User: The target is an ESAT-6-like protein from an unclassified Streptomyces: MSELKVHYSSLTDAASSIQLAANQLKSDLDGLLAKVKGVAASWEGEAHQAFDATARAWQDQADHIHSTLIQISSKVESASHNYSATDKKTAGYFQ

The starting design is an 85-residue minibinder: LRLTLTLAPPTPSGRFVEFRLVINLDDDDPDNVDDPDAEVVVRIVLPDGEVRERTIRVRGSLRAVVAVYAREVLQFMEEEAANPQ

Predicted complex (target, then binder):
């Protein structure tokens, strides 16, 4: 019981918290990229010209991290529904 | 779960720098997102070829982790812009 005890509202809260953190992380990383691009704009020559590839790779990584966290939130939300459905079946034993 | 973010911008000075953010999450504990175990690794190759690497271990919210990462990145980038050699 205690090892497998998972409160339904706790899983829903956890899923929401993960989604919020994922969105905030992406926003913070986008803000950082904008500032870095601003500094790189003052760079000359090959460093400035080559920075676009770096920015693209960075953005892809940030998108991947965001997507991974959203997938985790989705898995947690699904677990919440599974536990809720199981609880209803057990409670509805005499239906 | 290990999430990695790497920034290795070309620099005007030509020296190599790499900023790695590593975030470790426990998939078995969905509440762990609020207190991730993270590292910020800064690796620089000096003009003489000597490699300097620094690891900053960070605990706290993802916001706090990103703030440390952002500080390291921006501090270097602004310094490089001020002293382009």
């Amino acid at each position: 019981m205690s090892e497998l005890k998972v409160h339904y509202s706790s899983l829903t809260d956890a899923a929401s918290s993960i989604q919020l953190a994922a969105n905030q992380l992406k926003s913070d990383l986008d803000g950082l990229l904008a500032k870095v691009k601003g500094v790189a704009a003052s760079w000359e020559g090959e460093a400035h010209q080559a920075f676009d590839a770096t920015a693209r790779a960075w953005q892809d990584q940030a998108d991947h991290i965001h997507s991974t966290l959203i997938q985790i939130s989705s898995k947690v939300e699904s677990a919440s529904h599974n536990y809720s459905a199981t609880d209803k079946k057990t409670a509805g034993y005499f239906q | 779960l290990r999430l990695t973010l790497t920034l290795a911008p070309p620099t005007p000075s030509g020296r190599f720098v790499e900023f790695r953010l590593v975030i470790n999450l426990d998939d078995d504990d969905p509440d762990n997102v609020d207190d991730p175990d993270a590292e910020v690794v800064v690796r620089i190759v000096l003009p003489d070829g000597e490699v300097r690497e620094r690891t900053i271990r960070v605990r706290g919210s993802l916001r706090a982790v990103v703030a440390v990462y952002a500080r390291e990145v921006l501090q270097f980038m602004e310094e490089e812009a001020a002293n382009p050699q």

Where do they meet?

Model: The binder's first strand and second helix lie along a largely hydrophobic face of the target's helices, around Leu29, Leu32 and Trp58. At one end a binder loop meets target Trp43; at the other, the binder's first helix reaches target Ser17 and Ile18. All structures and outcomes here are a model's predictions, plausible but untested by experiment.

User: The first trial mutates the binder with T6P and A70R. Thr6's backbone hydrogen-bonds to target Gln61, and Ala70 touches target Leu32. What happens?

Model: Predicted binding is essentially unchanged, so the starting design remains the baseline. Pro6 loses the hydrogen bond, but binder Thr4 forms one with the same glutamine, perhaps compensating. Arg70 keeps the leucine contact while bringing positive charge near target Lys35.

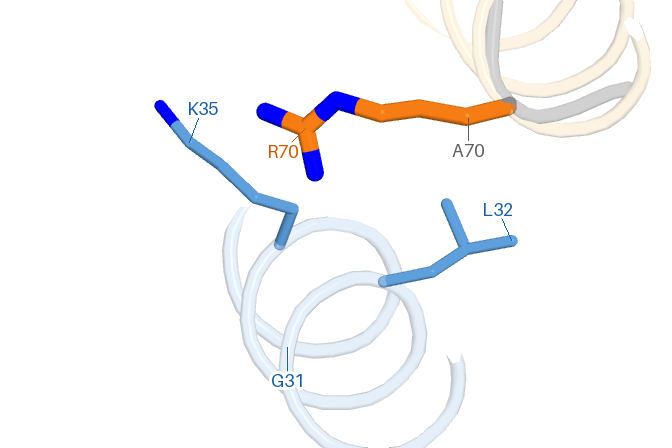
A70R beside target Leu32 and Lys35, with the old side chain gray, the new one orange and target residues blue. Throughout, dashed lines are the polar contacts of just the one model drawn; the discussion ignores those that don't recur across predictions.

User: What about L25E with Y69W? Binder Leu25 grazes target Leu69, while binder Tyr69 rests against target Leu32 and Trp58.

Model: Predicted binding is greatly reduced, with no reliable placement of the binder. An acid in a hydrophobic position or an oversized ring could be responsible, but their effects cannot be separated.

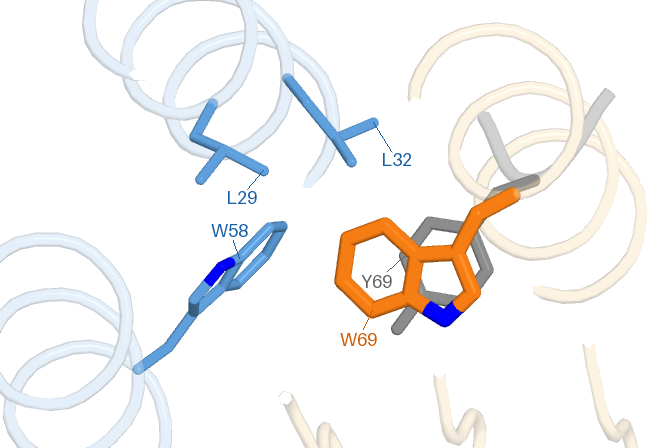
Y69W with target Leu29, Leu32 and Trp58.

User: And T4S with R63S? Thr4 brushes target Gln61 and Ile65; Arg63 contacts target Gln24 and forms a salt bridge with Asp28.

Model: The modelled interaction stays about as strong. Both serines only skim those same neighbours, suggesting that the salt bridge contributes little.

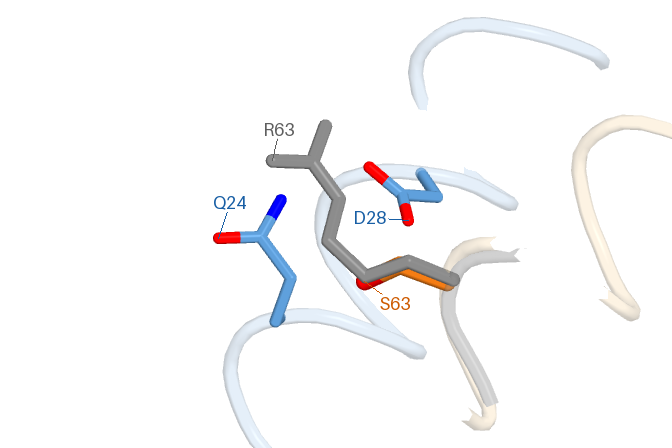
R63S near target Gln24 and Asp28.

User: How do L7K and L74I fare? Leu7 lies against target Trp58, and Leu74 against target Leu32, Lys35 and Val36.

Model: They are predicted to weaken binding severely, and no dependable complex emerges. Burying lysine's charge may be costly, though isoleucine's branching could also disturb the helix's fit.

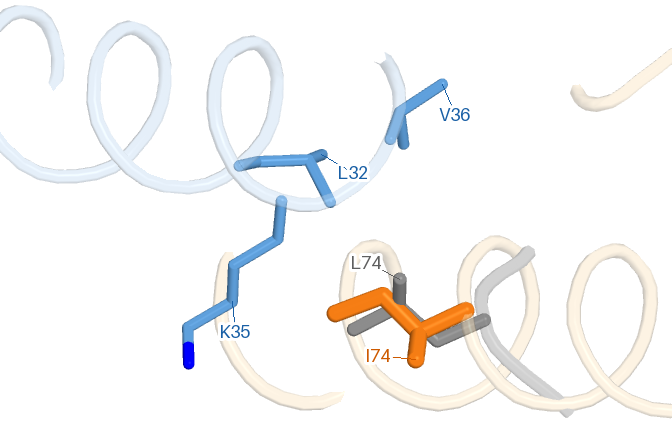
L74I alongside target Leu32, Lys35 and Val36.

User: Next come L5K and A81M. Leu5 sits among target Leu29, Trp58 and Gln61; Ala81 hardly reaches target Val39, Ser42 and Trp43.

Model: The modelled interaction gets much weaker, and the binder's position becomes uncertain. Lysine on the strand's hydrophobic face is again a plausible cause, although the larger methionine may contribute.

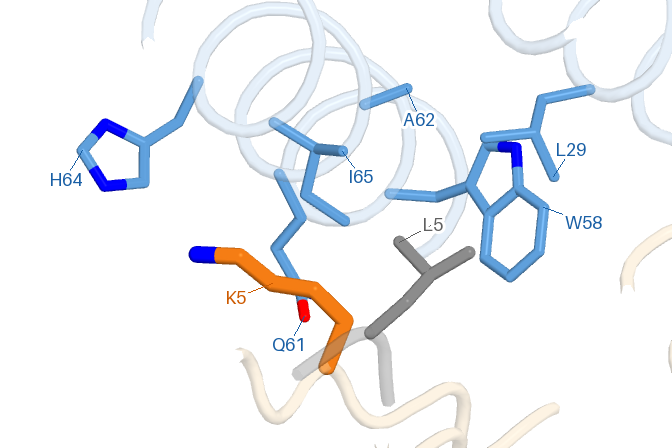
L5K, overlaid on the earlier design's pose, among target Leu29, Trp58, Gln61 and Ile65.

User: What do D34L and L62Y do? Asp34, in the first helix, hydrogen-bonds to target Ser17. Leu62, in the second, touches target Ala21.

Model: They are predicted to strengthen binding, and both enter the baseline. Leu34 trades the hydrogen bond for packing against target Ser17 and Ile18, while Tyr62 spans target Ala21, Leu25 and Leu69. Binder Asp27 and Val33 also pick up target Ile72. Fuller coverage of this nonpolar patch probably helps, though neither mutation is tested alone.

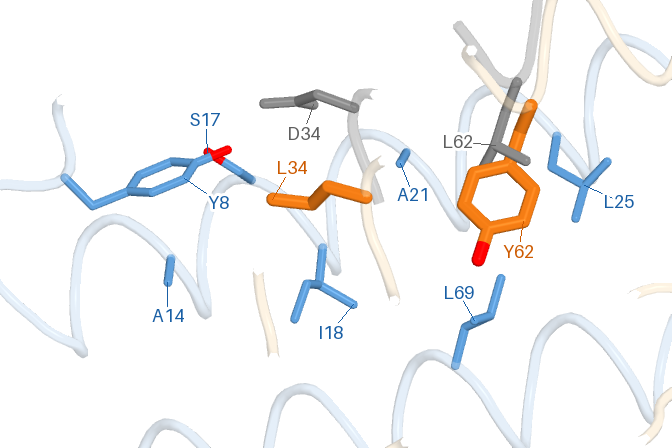
D34L and L62Y with target Ser17, Ile18, Ala21, Leu25 and Leu69.

User: On that baseline, what about T4A and A70R? Thr4 still skims target Gln61 and Ile65, and Ala70 meets target Leu32.

Model: Predicted binding holds about level, so neither is kept. Ala4 remains peripheral. Arg70 lies against target Leu32 and Lys35, where charge repulsion may offset the added packing.

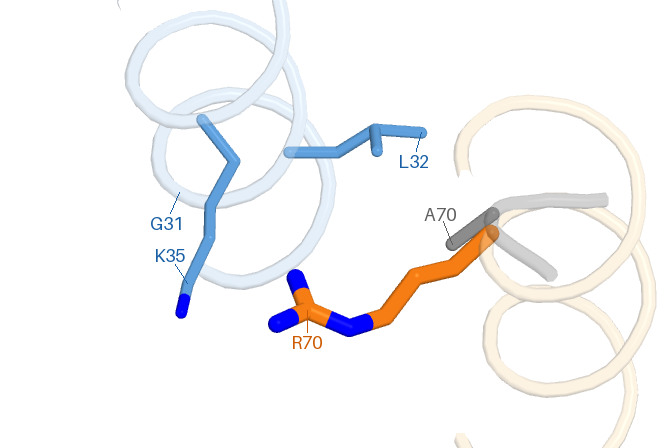
A70R next to target Gly31, Leu32 and Lys35.

User: Another trial combines T4S, P10R and M77I. Thr4 has the same light contacts, loop residue Pro10 touches target Ala47, Ala50 and Phe51, and Met77 meets target Val36, Val39 and Trp43.

Model: Predicted binding is improved, and all three are carried forward. Ser4 and Arg10 make only glancing contact, while Ile77 retains target Val39 and Trp43. Some packing is lost, but binder Ala8 gains a backbone hydrogen bond to target Thr54. Removing proline may let the loop settle differently, though the contacts don't single out a cause.

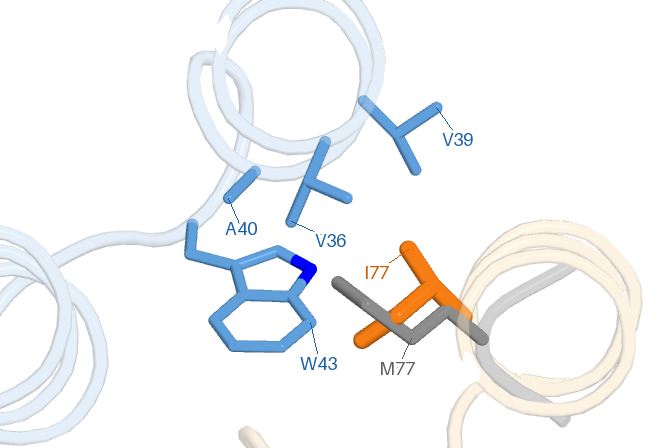
M77I facing target Val36, Val39 and Trp43.

User: How about L1M and R63S? Leu1 now just brushes target Thr68 and Ile72, and Arg63 pairs with target Asp28.

Model: Predicted binding hardly moves, and the baseline stands. Met1 settles against target Thr68, and Ser63 gives up the salt bridge, which again looks dispensable.

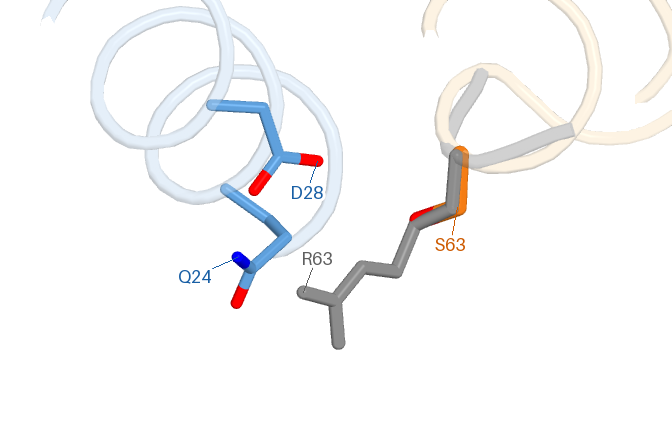
R63S opposite target Gln24 and Asp28.

User: What follows from L7P and A70R? Leu7 contacts target Thr54 and Trp58, and Ala70 target Leu32.

Model: The pair is predicted to diminish binding sharply. Pro7 keeps the threonine contact but loses the tryptophan, while Arg70 again sits by target Leu32 and Lys35. Since A70R is tolerated in earlier trials, proline is the likelier cause: it has less reach than leucine and suits strands poorly.

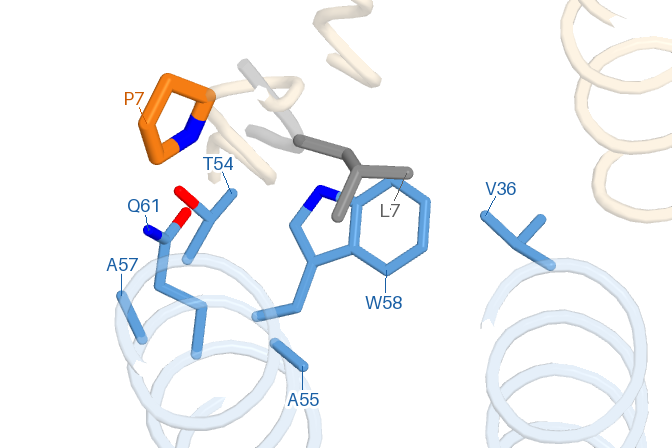
L7P near target Thr54, Trp58 and Gln61.

User: And P9F with Y62L? Pro9 touches target Trp43; Tyr62 covers target Ala21, Leu25 and Leu69.

Model: The modelled interaction is about the same, so neither is adopted. Phe9 reaches target Phe51 as well as Trp43, while Leu62 holds only target Leu69. A gain and a loss may cancel, or both may be minor.

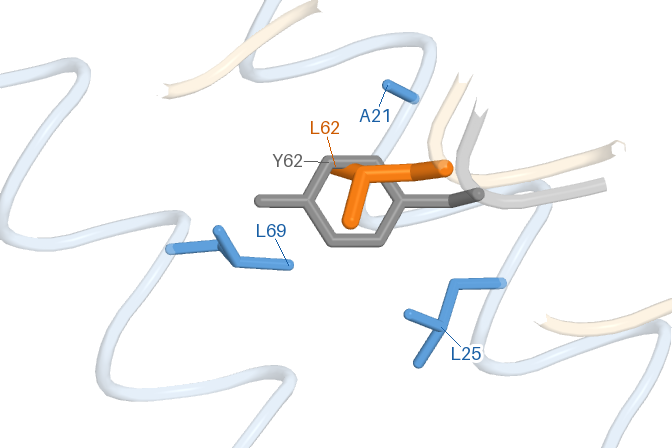
Y62L with target Ala21, Leu25 and Leu69.

User: Suppose Y62L comes with S4A and D37P instead. Tyr62 covers that same patch, Ser4 grazes target Gln61 and Ile65, and Asp37 has no consistent target contact.

Model: Predicted binding is roughly unchanged, and the baseline stays. Leu62 touches target Leu25 and Leu69, while Ala4 and Pro37 add no contacts. Leucine therefore seems an adequate substitute for tyrosine here.

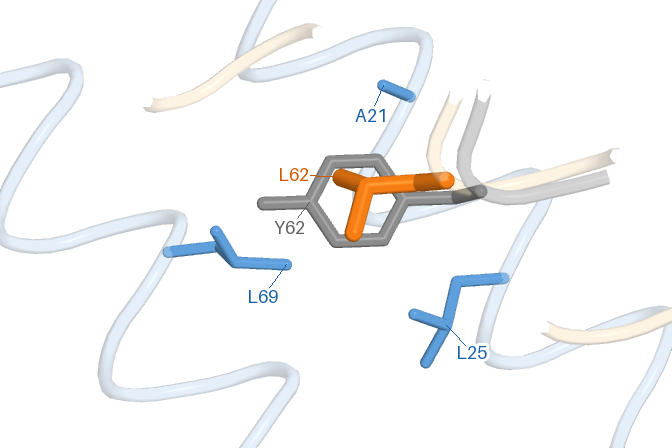
Y62L beside target Ala21, Leu25 and Leu69.

User: What about L5F, P12T and Y62F? Leu5 nestles among target Leu29, Trp58, Gln61 and Ala62. Pro12 meets target Trp43 and Ala47, and binder Tyr62 sits as before.

Model: Predicted binding falls steeply, leaving no trustworthy arrangement to inspect. Phenylalanine may be too bulky for Leu5's pocket, but losing the loop's proline or the tyrosine's hydroxyl could also matter.

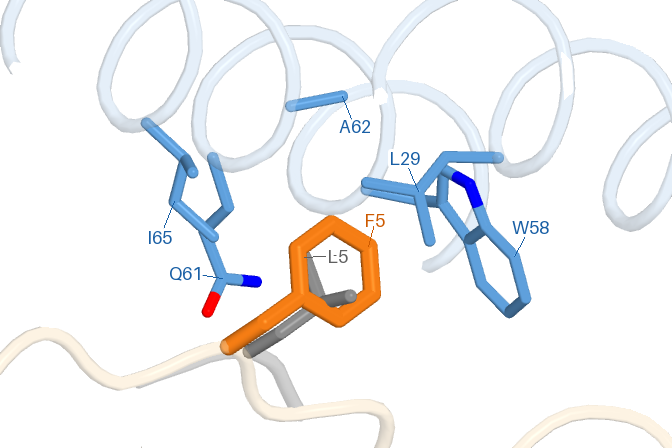
L5F among target Leu29, Trp58, Gln61 and Ala62.

User: Then S4A, D31L and A70R? Ser4 lightly touches target Gln61 and Ile65, Asp31 has no lasting target partner, and Ala70 rests on target Leu32.

Model: There is little change in predicted binding, and none is retained. Ala4 stays marginal, and Arg70 keeps its leucine contact, close to target Lys35. Leu31 finds no steady contact, so its hydrophobic surface probably goes unused.

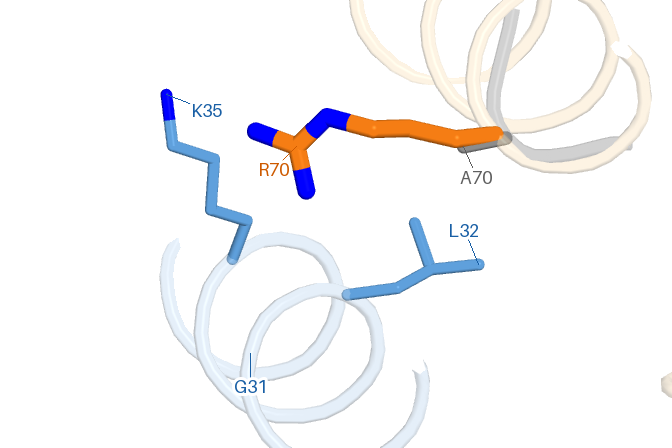
A70R by target Gly31, Leu32 and Lys35.

User: How do A8V, R10A and Y62V compare? Ala8's backbone bonds to target Thr54, Arg10 skims target Trp43, Ala47 and Ala50, and Tyr62 spans target Ala21, Leu25 and Leu69.

Model: The modelled interaction gets far weaker. Val8 preserves the hydrogen bond and Ala10 the light contacts, but Val62 reaches only target Leu25. Valine is shorter than the tolerated leucine and less suited to a helix, which may explain the drop, although the loop mutations cannot be excluded.

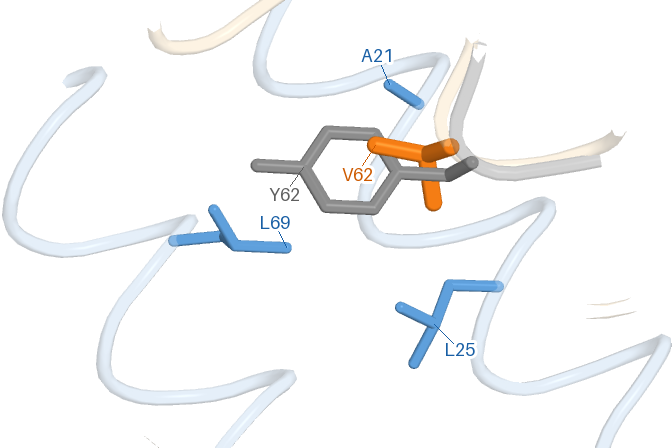
Y62V facing target Ala21, Leu25 and Leu69.

User: And T11Y, P12V and I77A? All three old residues touch target Trp43; Pro12 also meets target Ala47, and Ile77 target Val39.

Model: They are predicted to weaken binding, so the baseline holds. Both loop positions leave the tryptophan: Tyr11 grazes target Glu46 and Ala47, and Val12 shifts to target Gly45. Ala77 keeps its partners and adds a backbone hydrogen bond to target Trp43, which binder Glu80 now touches too. These gains apparently fail to make up for the altered loop or the smaller side chain.

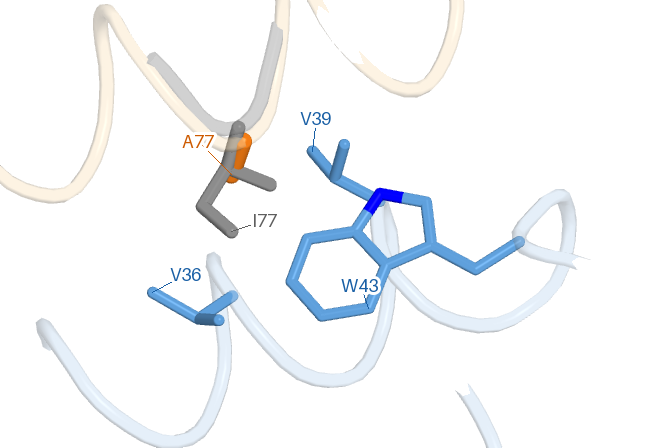
I77A with target Val36, Val39 and Trp43.

User: Which design comes out best overall?

Model: The one carrying T4S, P10R, D34L, L62Y and M77I: LRLSLTLAPRTPSGRFVEFRLVINLDDDDPDNVLDPDAEVVVRIVLPDGEVRERTIRVRGSYRAVVAVYAREVLQFIEEEAANPQ

Its predicted binding is much stronger than the starting design's, and its interface is modelled with confidence.

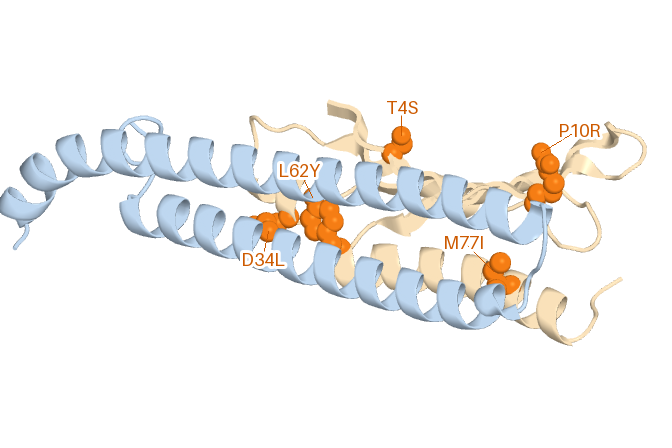
The whole final complex, with the target pale blue, the binder pale orange and side chains that differ from the start as orange spheres.

User: So what does this target want from a binder?

Model: The predictions favor well-fitted hydrophobic side chains along its helices. Centrally, binder Leu5, Leu7 and Tyr69 surround target Trp58, flanked by binder Leu3 and Leu74. Backbone hydrogen bonds link binder Thr6 and Ala8 to target Gln61 and Thr54.

At one end, they favor binder Leu34 against target Ile18, with tyrosine or leucine at binder position 62. At the other, they favor enclosing target Trp43 with binder Pro9, Thr11, Pro12 and Ile77. Binder positions 4, 63 and 70 tolerate the substitutions tried, and the salt bridge appears optional.

The predictions argue against lysine at binder positions 5 and 7, proline at 7, bulkier residues at 5 and 69, valine at 62, and loop changes that uncover target Trp43. Each of these comes with other mutations, so the individual warnings are inferences.